# Side-chain replacements in a minibinder against a DUF6894 protein

The target was a small DUF6894 domain-containing protein from Nitrobacteraceae.

Target sequence: MRYFFHILDGPKVFPDEIGSRLSNPKFAITQARALATELGKAGALCGSSLVFVLDENGNRIFRCRAN

Its binding site was a largely hydrophobic surface where strand residues F5, I7 and F14 met helix residues L35 and L39. Loops supplied I18 in one region and A42, A44 and L45 in another, while K12, E17 and E38 added charge.

Starting sequence of the 91-residue binder: SKINEFVKFLLKLYEAAKKKDIKKFESLLTDESIKKYIEIFKSIKSPAKKRILFILIGSIYRLVIKKLPNSDGAEARKRSKEFLKKALENQ

Co-folded model of the target and the binder:
């Protein structure tokens, strides 16, 4: 199934238009946490960034804060 | 860091596109800046860091398509498409 990893940084939205094909939602959650960790380390985005995971059917799978 | 510089550059492009500031956008995204940031992109080893940058580049292209659809935005659309294409080729 395809999962989309949208990045929200305050009022800014950076949608993931391509997504990633993953075998189950647990892999998507793991990748979302890795992305959030890297966003927090980057330091260039404001400190209230979110990674928001949707599947290809529009179901909300997970969200996590970069900080 | 080079990655922080890259993210800050992409955020400047995003704001220029959002404000429909064509002159600012074109002053930022040039053949030279594309070459510079694609070289940085190629040097990144972390898949997660590359994915963040790729998502930002793609979102800028989609925003430019939406915000600058007219003839005066043609160069901005062309350059943002080229930037995304080169990033995709170097995934």
């Amino acid at each position: 199934m395809r999962y989309f990893f949208h990045i929200l940084d305050g009022p800014k939205v950076f949608p993931d238009e391509i997504g990633s094909r993953l075998s189950n939602p647990k892999f998507a959650i793991t990748q979302a946490r890795a992305l959030a960790t890297e966003l927090g380390k980057a330091g260039a985005l404001c400190g209230s960034s979110l990674v928001f995971v949707l599947d290809e059917n529009g179901n909300r799978i997970f969200r996590c804060r970069a900080n | 860091s080079k990655i922080n510089e890259f993210v800050k550059f992409l955020l400047k492009l995003y704001e220029a596109a959002k404000k429909k500031d064509i002159k600012k956008f074109e002053s930022l995204l040039t053949d030279e800046s594309i070459k510079k940031y694609i070289e940085i992109f190629k040097s990144i080893k972390s898949p997660a860091k590359k994915r963040i940058l790729f998502i930002l580049i793609g979102s800028i292209y989609r925003l430019v398509i939406k915000k600058l659809p007219n003839s005066d935005g043609a160069e901005a659309r062309k350059r943002s498409k080229e930037f995304l294409k080169k990033a995709l080729e170097n995934q």

The binder approached with two helices. In helix 1, N4, V7, L11 and Y14 spanned the target from the A42–L45 loop to K12 and F14. Helix 4 laid I52, I55 and L56 against the hydrophobic surface, and its R62 formed a salt bridge with target E17. All structures and effects on binding described here came from evaluating computer models, and none was measured.

## Step 1: K49N+F54Y

K49N+F54Y gave a poorer predicted binder than the starting design, which remained the running best. In binder helix 4, K49 had rested against target E38, and F54 against target I18. Asparagine removed a positive charge beside an acidic residue, and tyrosine added a hydroxyl to a nonpolar contact. Either could have been costly, but the variant could not be placed reliably on the target, and the two effects were not separated.

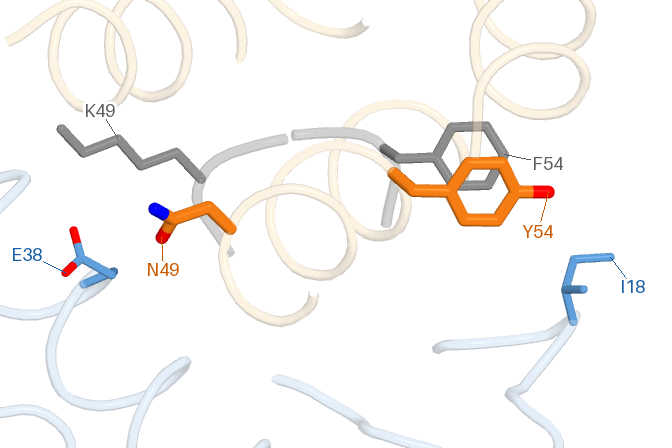
Binder replacements K49N+F54Y with target I18 and E38, with old side chains in gray, new ones in orange and target residues in blue. The close-ups each come from a single predicted structure, whose polar contacts are dashed; the text counts only contacts that most of the models share.

## Step 2: L11M

L11M left predicted affinity about the same and was not kept. The leucine in binder helix 1 had touched target F14 and L45. Methionine preserved both contacts and also reached target K12. A flexible hydrophobic side chain apparently served as well as a branched one, and the extra contact brought no evident benefit.

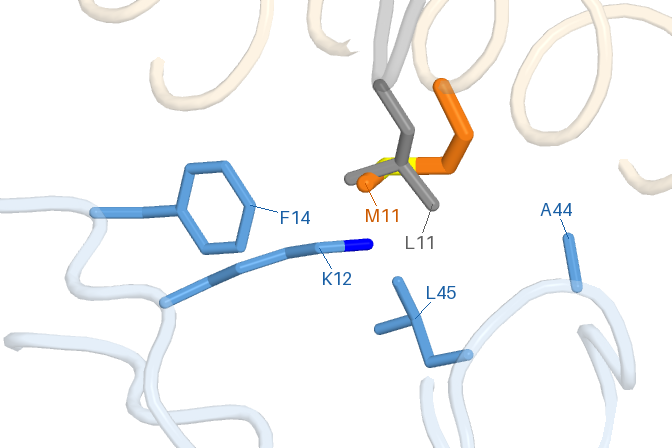
Binder replacement L11M with target K12, F14, A44 and L45.

## Step 3: Y14R

With Y14R, predicted affinity fell, so tyrosine stayed. This helix 1 residue had lain against target K12 and F14, and the arginine variant yielded no dependable bound structure. An aromatic ring can cover both a phenylalanine and the hydrocarbon stem of a lysine. Arginine probably did this less well, while bringing a like charge near target K12.

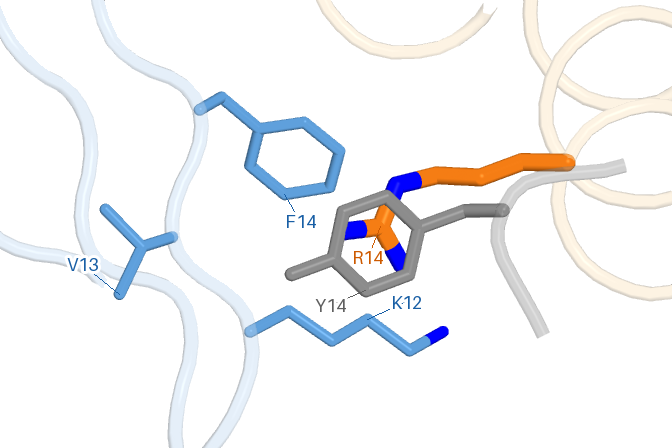
Binder replacement Y14R with target K12, V13 and F14.

## Step 4: I3W+L11V

I3W+L11V was predicted to boost binding greatly and became the running best. Both replacements lay in binder helix 1. I3 had made no consistent target contact, whereas the much larger tryptophan reached target E38 and A42. Valine gave up the packing of L11 against target F14 and L45, and only grazed K12, A44 and L45. Elsewhere, binder Y14 gained a hydrogen bond to the backbone of target V13, and binder V7 lost contact with target A44.

The surface newly covered by tryptophan was a plausible source of the gain, although the smaller valine might also have let the helix settle differently. Neither replacement was tested alone.

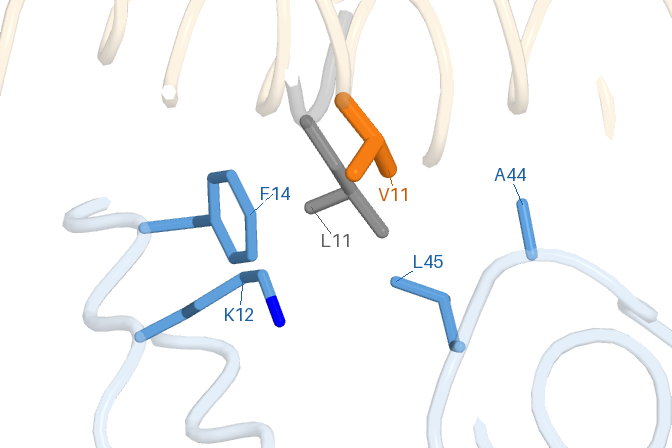
Binder replacement L11V with target K12, F14, A44 and L45.

## Step 5: I55M

The calculation strongly disfavored I55M, and it was dropped. From helix 4, binder I55 had contacted target F5, I7, F14 and D16, at the heart of the site. No reliable complex emerged with methionine. Since both residues are hydrophobic, the loss suggested that the compact, branched shape of isoleucine mattered here.

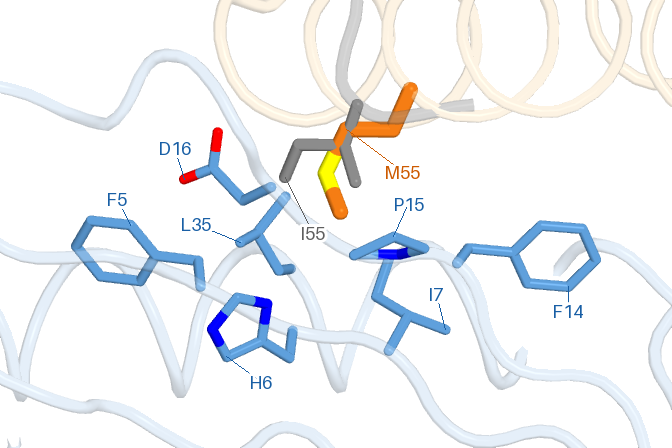
Binder replacement I55M with surrounding target residues, including F5, I7, F14 and D16.

## Step 6: S59I

Predicted affinity fell sharply with S59I, leaving the running best unchanged. The small serine, one turn along helix 4 from binder I55, had fitted against target F14 and P15. The variant's position on the target was uncertain, but crowding was a reasonable explanation: where a helix passes close to its partner, added hydrophobic bulk can hold the surfaces apart.

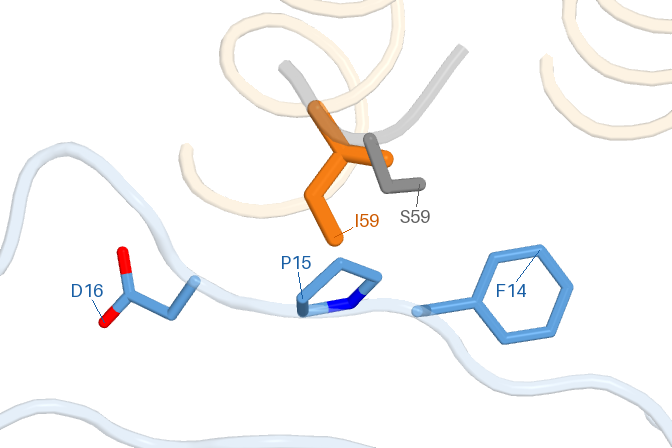
Binder replacement S59I with target F14, P15 and D16.

## Step 7: I52V

I52V made little difference to predicted binding, and isoleucine was retained. Binder I52 in helix 4 had touched target L35, E38 and L39, of which the shorter valine reached only L39. Binder I55 also lost target F5, while binder R62 picked up target P15. The position tolerated a smaller branched residue better than the lost contacts would have suggested.

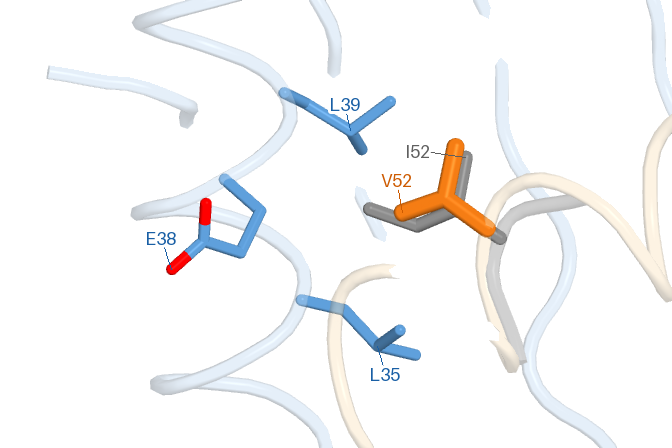
Binder replacement I52V with target L35, E38 and L39.

## Step 8: Y14W+I52L

The calculation was essentially indifferent to Y14W+I52L, so neither replacement was carried forward. In helix 1, tryptophan still lay against target K12 and F14 but lacked the hydrogen bond to the V13 backbone. In helix 4, leucine kept target L35 and L39 and lost E38. Binder R51 gained target F5, and binder V7 lost target L45. Both replacements preserved the general chemistry of their positions, which may explain the tolerance, though opposing effects could also have cancelled.

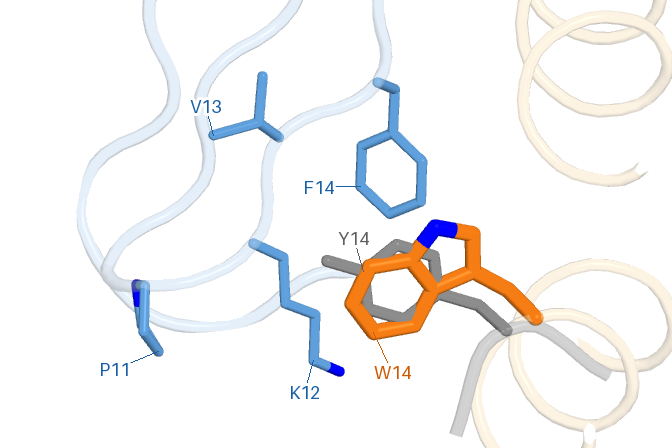
Binder replacement Y14W with target P11, K12, V13 and F14.

## Step 9: L56Y

The modelled interface deteriorated with L56Y, which was set aside. Leucine in binder helix 4 had contacted target F14. Tyrosine touched both F14 and I7, and binder V11 gained packing against target K12, so the contacts alone did not explain the decline. One possibility was that a rigid ring with a polar hydroxyl fitted poorly in these nonpolar surroundings.

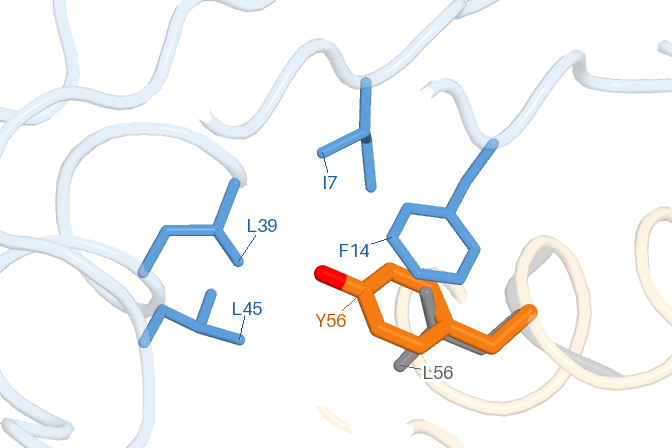
Binder replacement L56Y with target I7, F14, L39 and L45.

## Step 10: V7R

V7R produced a far poorer predicted binder and was discarded. Valine in binder helix 1 had nestled against target L45, but arginine merely brushed A42, G43 and L45. Its neighbors also suffered, as binder W3 lost target E38 and binder K8 lost target A44. A long, charged side chain in place of a short hydrophobic one seemed to disturb the seating of this part of the helix.

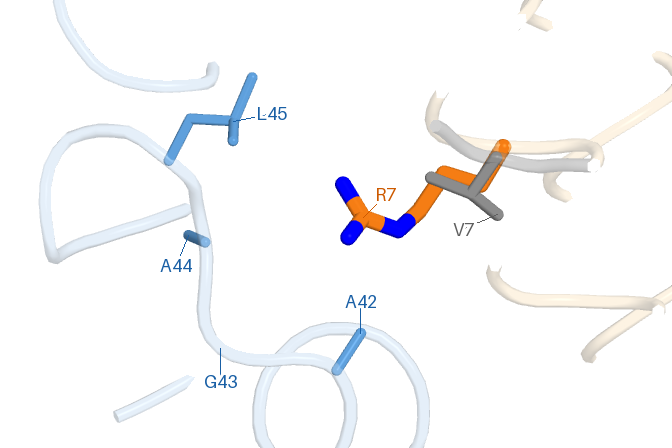
Binder replacement V7R with target A42, G43, A44 and L45.

## Step 11: L56M

Predicted affinity rose with L56M, which joined I3W+L11V in the running best. Methionine at this helix 4 position contacted target F14 just as leucine had, so no new partner accounted for the gain. Its flexible chain and polarizable sulfur may have fitted the aromatic ring more closely. Together with step 9, this suggested a preference for an adaptable nonpolar residue of moderate size.

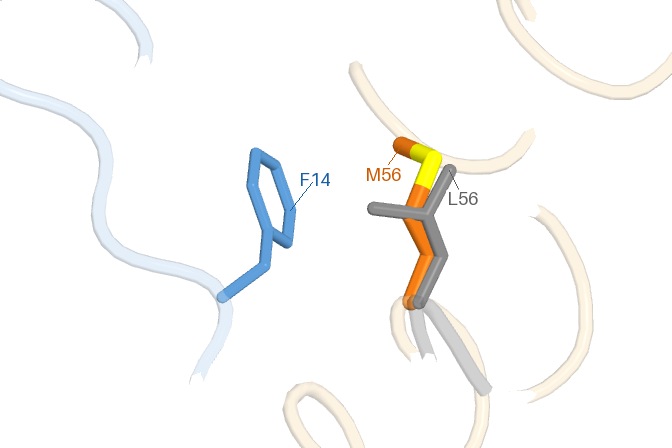
Binder replacement L56M with target F14.

## Step 12: E5D+Y14R

E5D+Y14R was predicted to diminish binding and was not adopted. At position 5 of binder helix 1, neither acidic residue made lasting contact with the target. Arginine at position 14 still lay against target K12 and F14, but the hydrogen bond to the V13 backbone disappeared, and binder I55 lost target F14.

Y14R was the likelier cause, having been disfavored alone in step 3, although an effect of E5D could not be excluded. The tryptophan variant in step 8 had lost the same hydrogen bond without a net penalty, which pointed to aromatic character or charge as the more important difference.

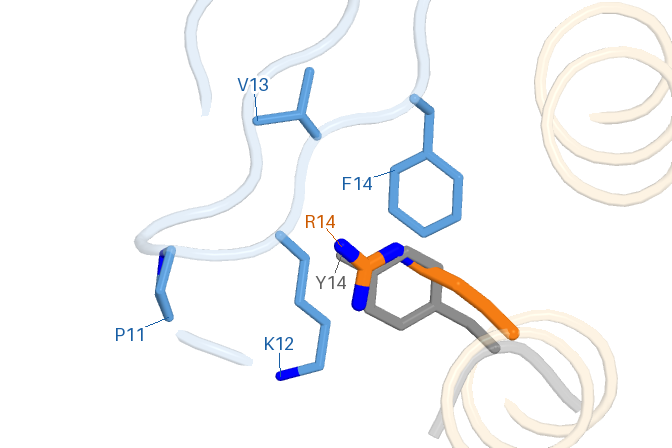
Binder replacement Y14R, made alongside E5D, with target P11, K12, V13 and F14.

## Step 13: W3I+Y14R

W3I+Y14R caused a steep fall in predicted affinity, and the running best stood. The pair removed two aromatic residues from binder helix 1. W3 had covered target E38 and A42, while Y14 had met target K12 and F14 and bonded to the V13 backbone. No trustworthy bound arrangement was found. The loss exceeded those of the other Y14R variants, consistent with a real contribution from W3, though the backgrounds differed.

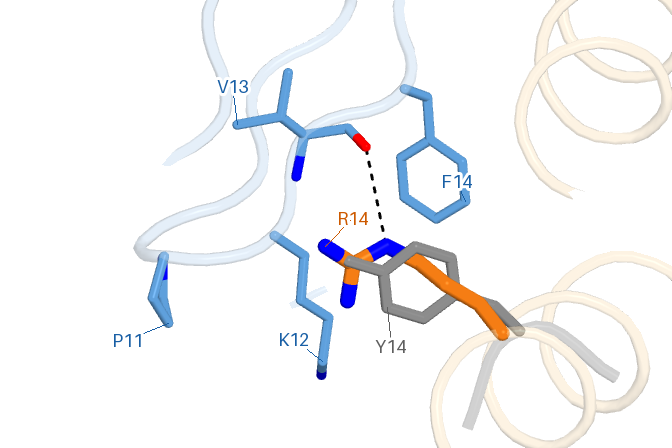
Binder replacement Y14R, made alongside W3I, with target P11, K12, V13 and F14.

## Step 14: I52M+G58L

I52M+G58L was heavily disfavored by the calculation and went no further. In helix 4, binder I52 had contacted target I7, L35, E38 and L39, while G58 had scarcely reached target E17. The variant could not be positioned with confidence. Position 52 had accepted other aliphatic residues, which cast some suspicion on the bulk added at position 58. However, those residues had been branched, and methionine could also have been responsible.

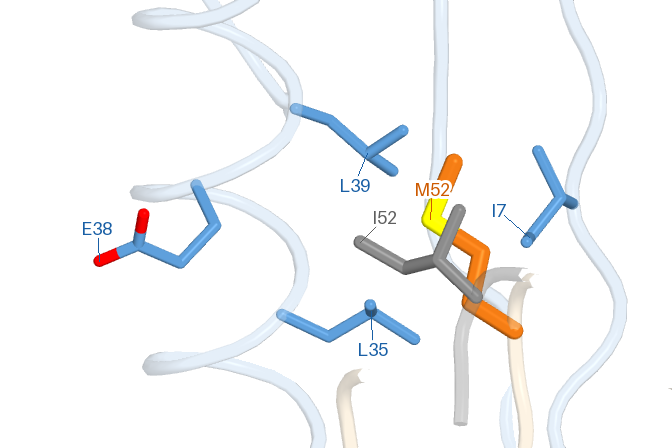
Binder replacement I52M with target I7, L35, E38 and L39.

## Step 15: F54L

The modelled interface improved with F54L, and the replacement entered the running best. Leucine in helix 4 maintained the contact that phenylalanine had made with target I18, and binder L88 in helix 5 now reached I18 too. Removing the ring may have made room for both leucines to gather around this hydrophobic loop residue.

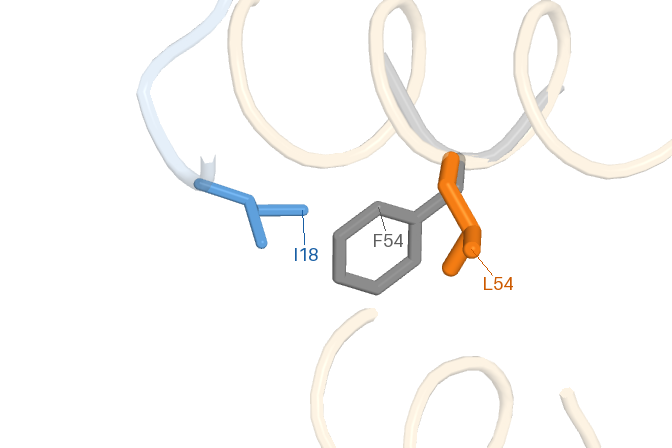
Binder replacement F54L with target I18.

## Step 16: V7F

V7F gave a poorer predicted binder, so valine remained. The ring lost valine's packing against target L45 and made only glancing contact with target D9 and L39. Nearby in helix 1, binder K8 shifted from target A44 to L45, and W3 lost target E38. The resemblance to step 10 suggested that large side chains fitted poorly at position 7 even when uncharged.

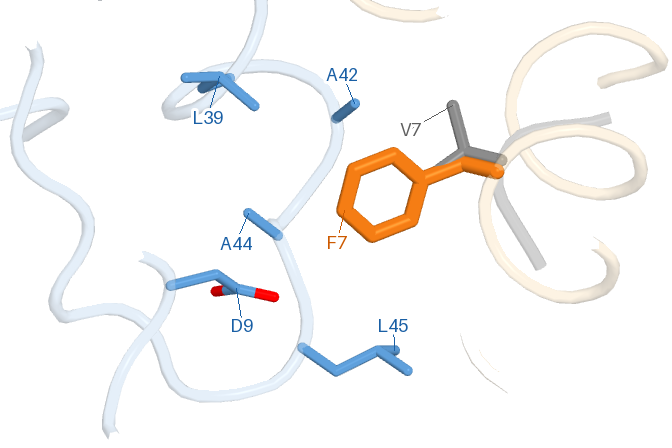
Binder replacement V7F with target D9, L39, A42, A44 and L45.

## Step 17: N4L

Predicted affinity fell with N4L, and it was not kept. Asparagine in binder helix 1 had lightly touched target K41, A42 and G43, whereas leucine packed against A42 and A44. The added packing left the decline unexplained, although a polar residue may have better suited the backbone groups of this loop.

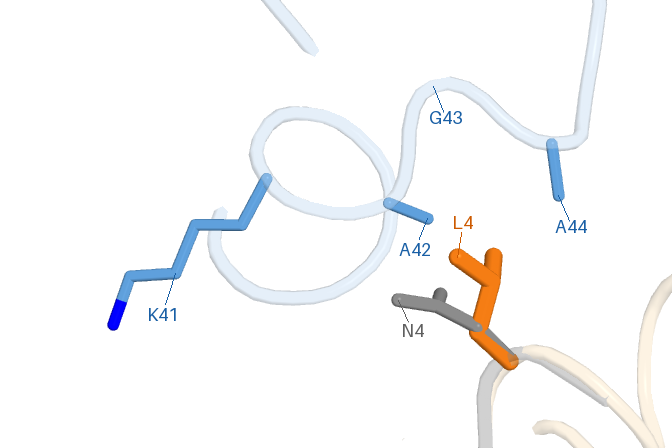
Binder replacement N4L with target K41, A42, G43 and A44.

## The final design

The best design overall was that of step 15, carrying I3W+L11V+F54L+L56M. It was a far better predicted binder than the start, and its interface was modelled with confidence.

Final sequence: SKWNEFVKFLVKLYEAAKKKDIKKFESLLTDESIKKYIEIFKSIKSPAKKRILLIMIGSIYRLVIKKLPNSDGAEARKRSKEFLKKALENQ

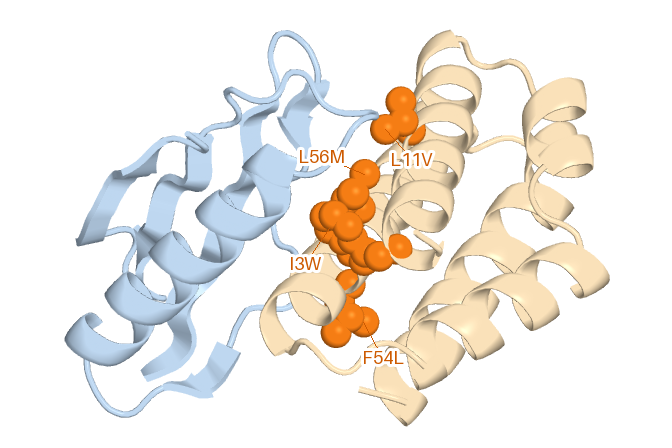
The final complex, with the target in pale blue, the binder in pale orange and the side chains of I3W+L11V+F54L+L56M as orange spheres.

## What this target wants from a binder

In binder helix 4, the predictions favored closely fitted aliphatic residues: isoleucine at 55 against target F5, I7 and F14, methionine at 56 against F14, and leucine at 54 sharing target I18 with binder L88. Position 52 accepted branched aliphatic residues against the target helix, while serine was preferred to isoleucine at 59. Binder R62 retained its salt bridge to target E17, though its importance was not tested.

In binder helix 1, the predictions favored tryptophan at 3, over target E38 and A42, in combination with valine at 11. They also favored a small hydrophobic residue at 7 against target L45, and an aromatic residue at 14 against target K12 and F14.

The calculations argued against large residues at binder position 7, arginine at 14, leucine at 4, methionine at 55, tyrosine at 56 and isoleucine at 59, as well as the pairs K49N+F54Y and I52M+G58L. Across the series, side-chain shape appeared to be a better guide to predicted affinity than added hydrophobicity or extra contacts.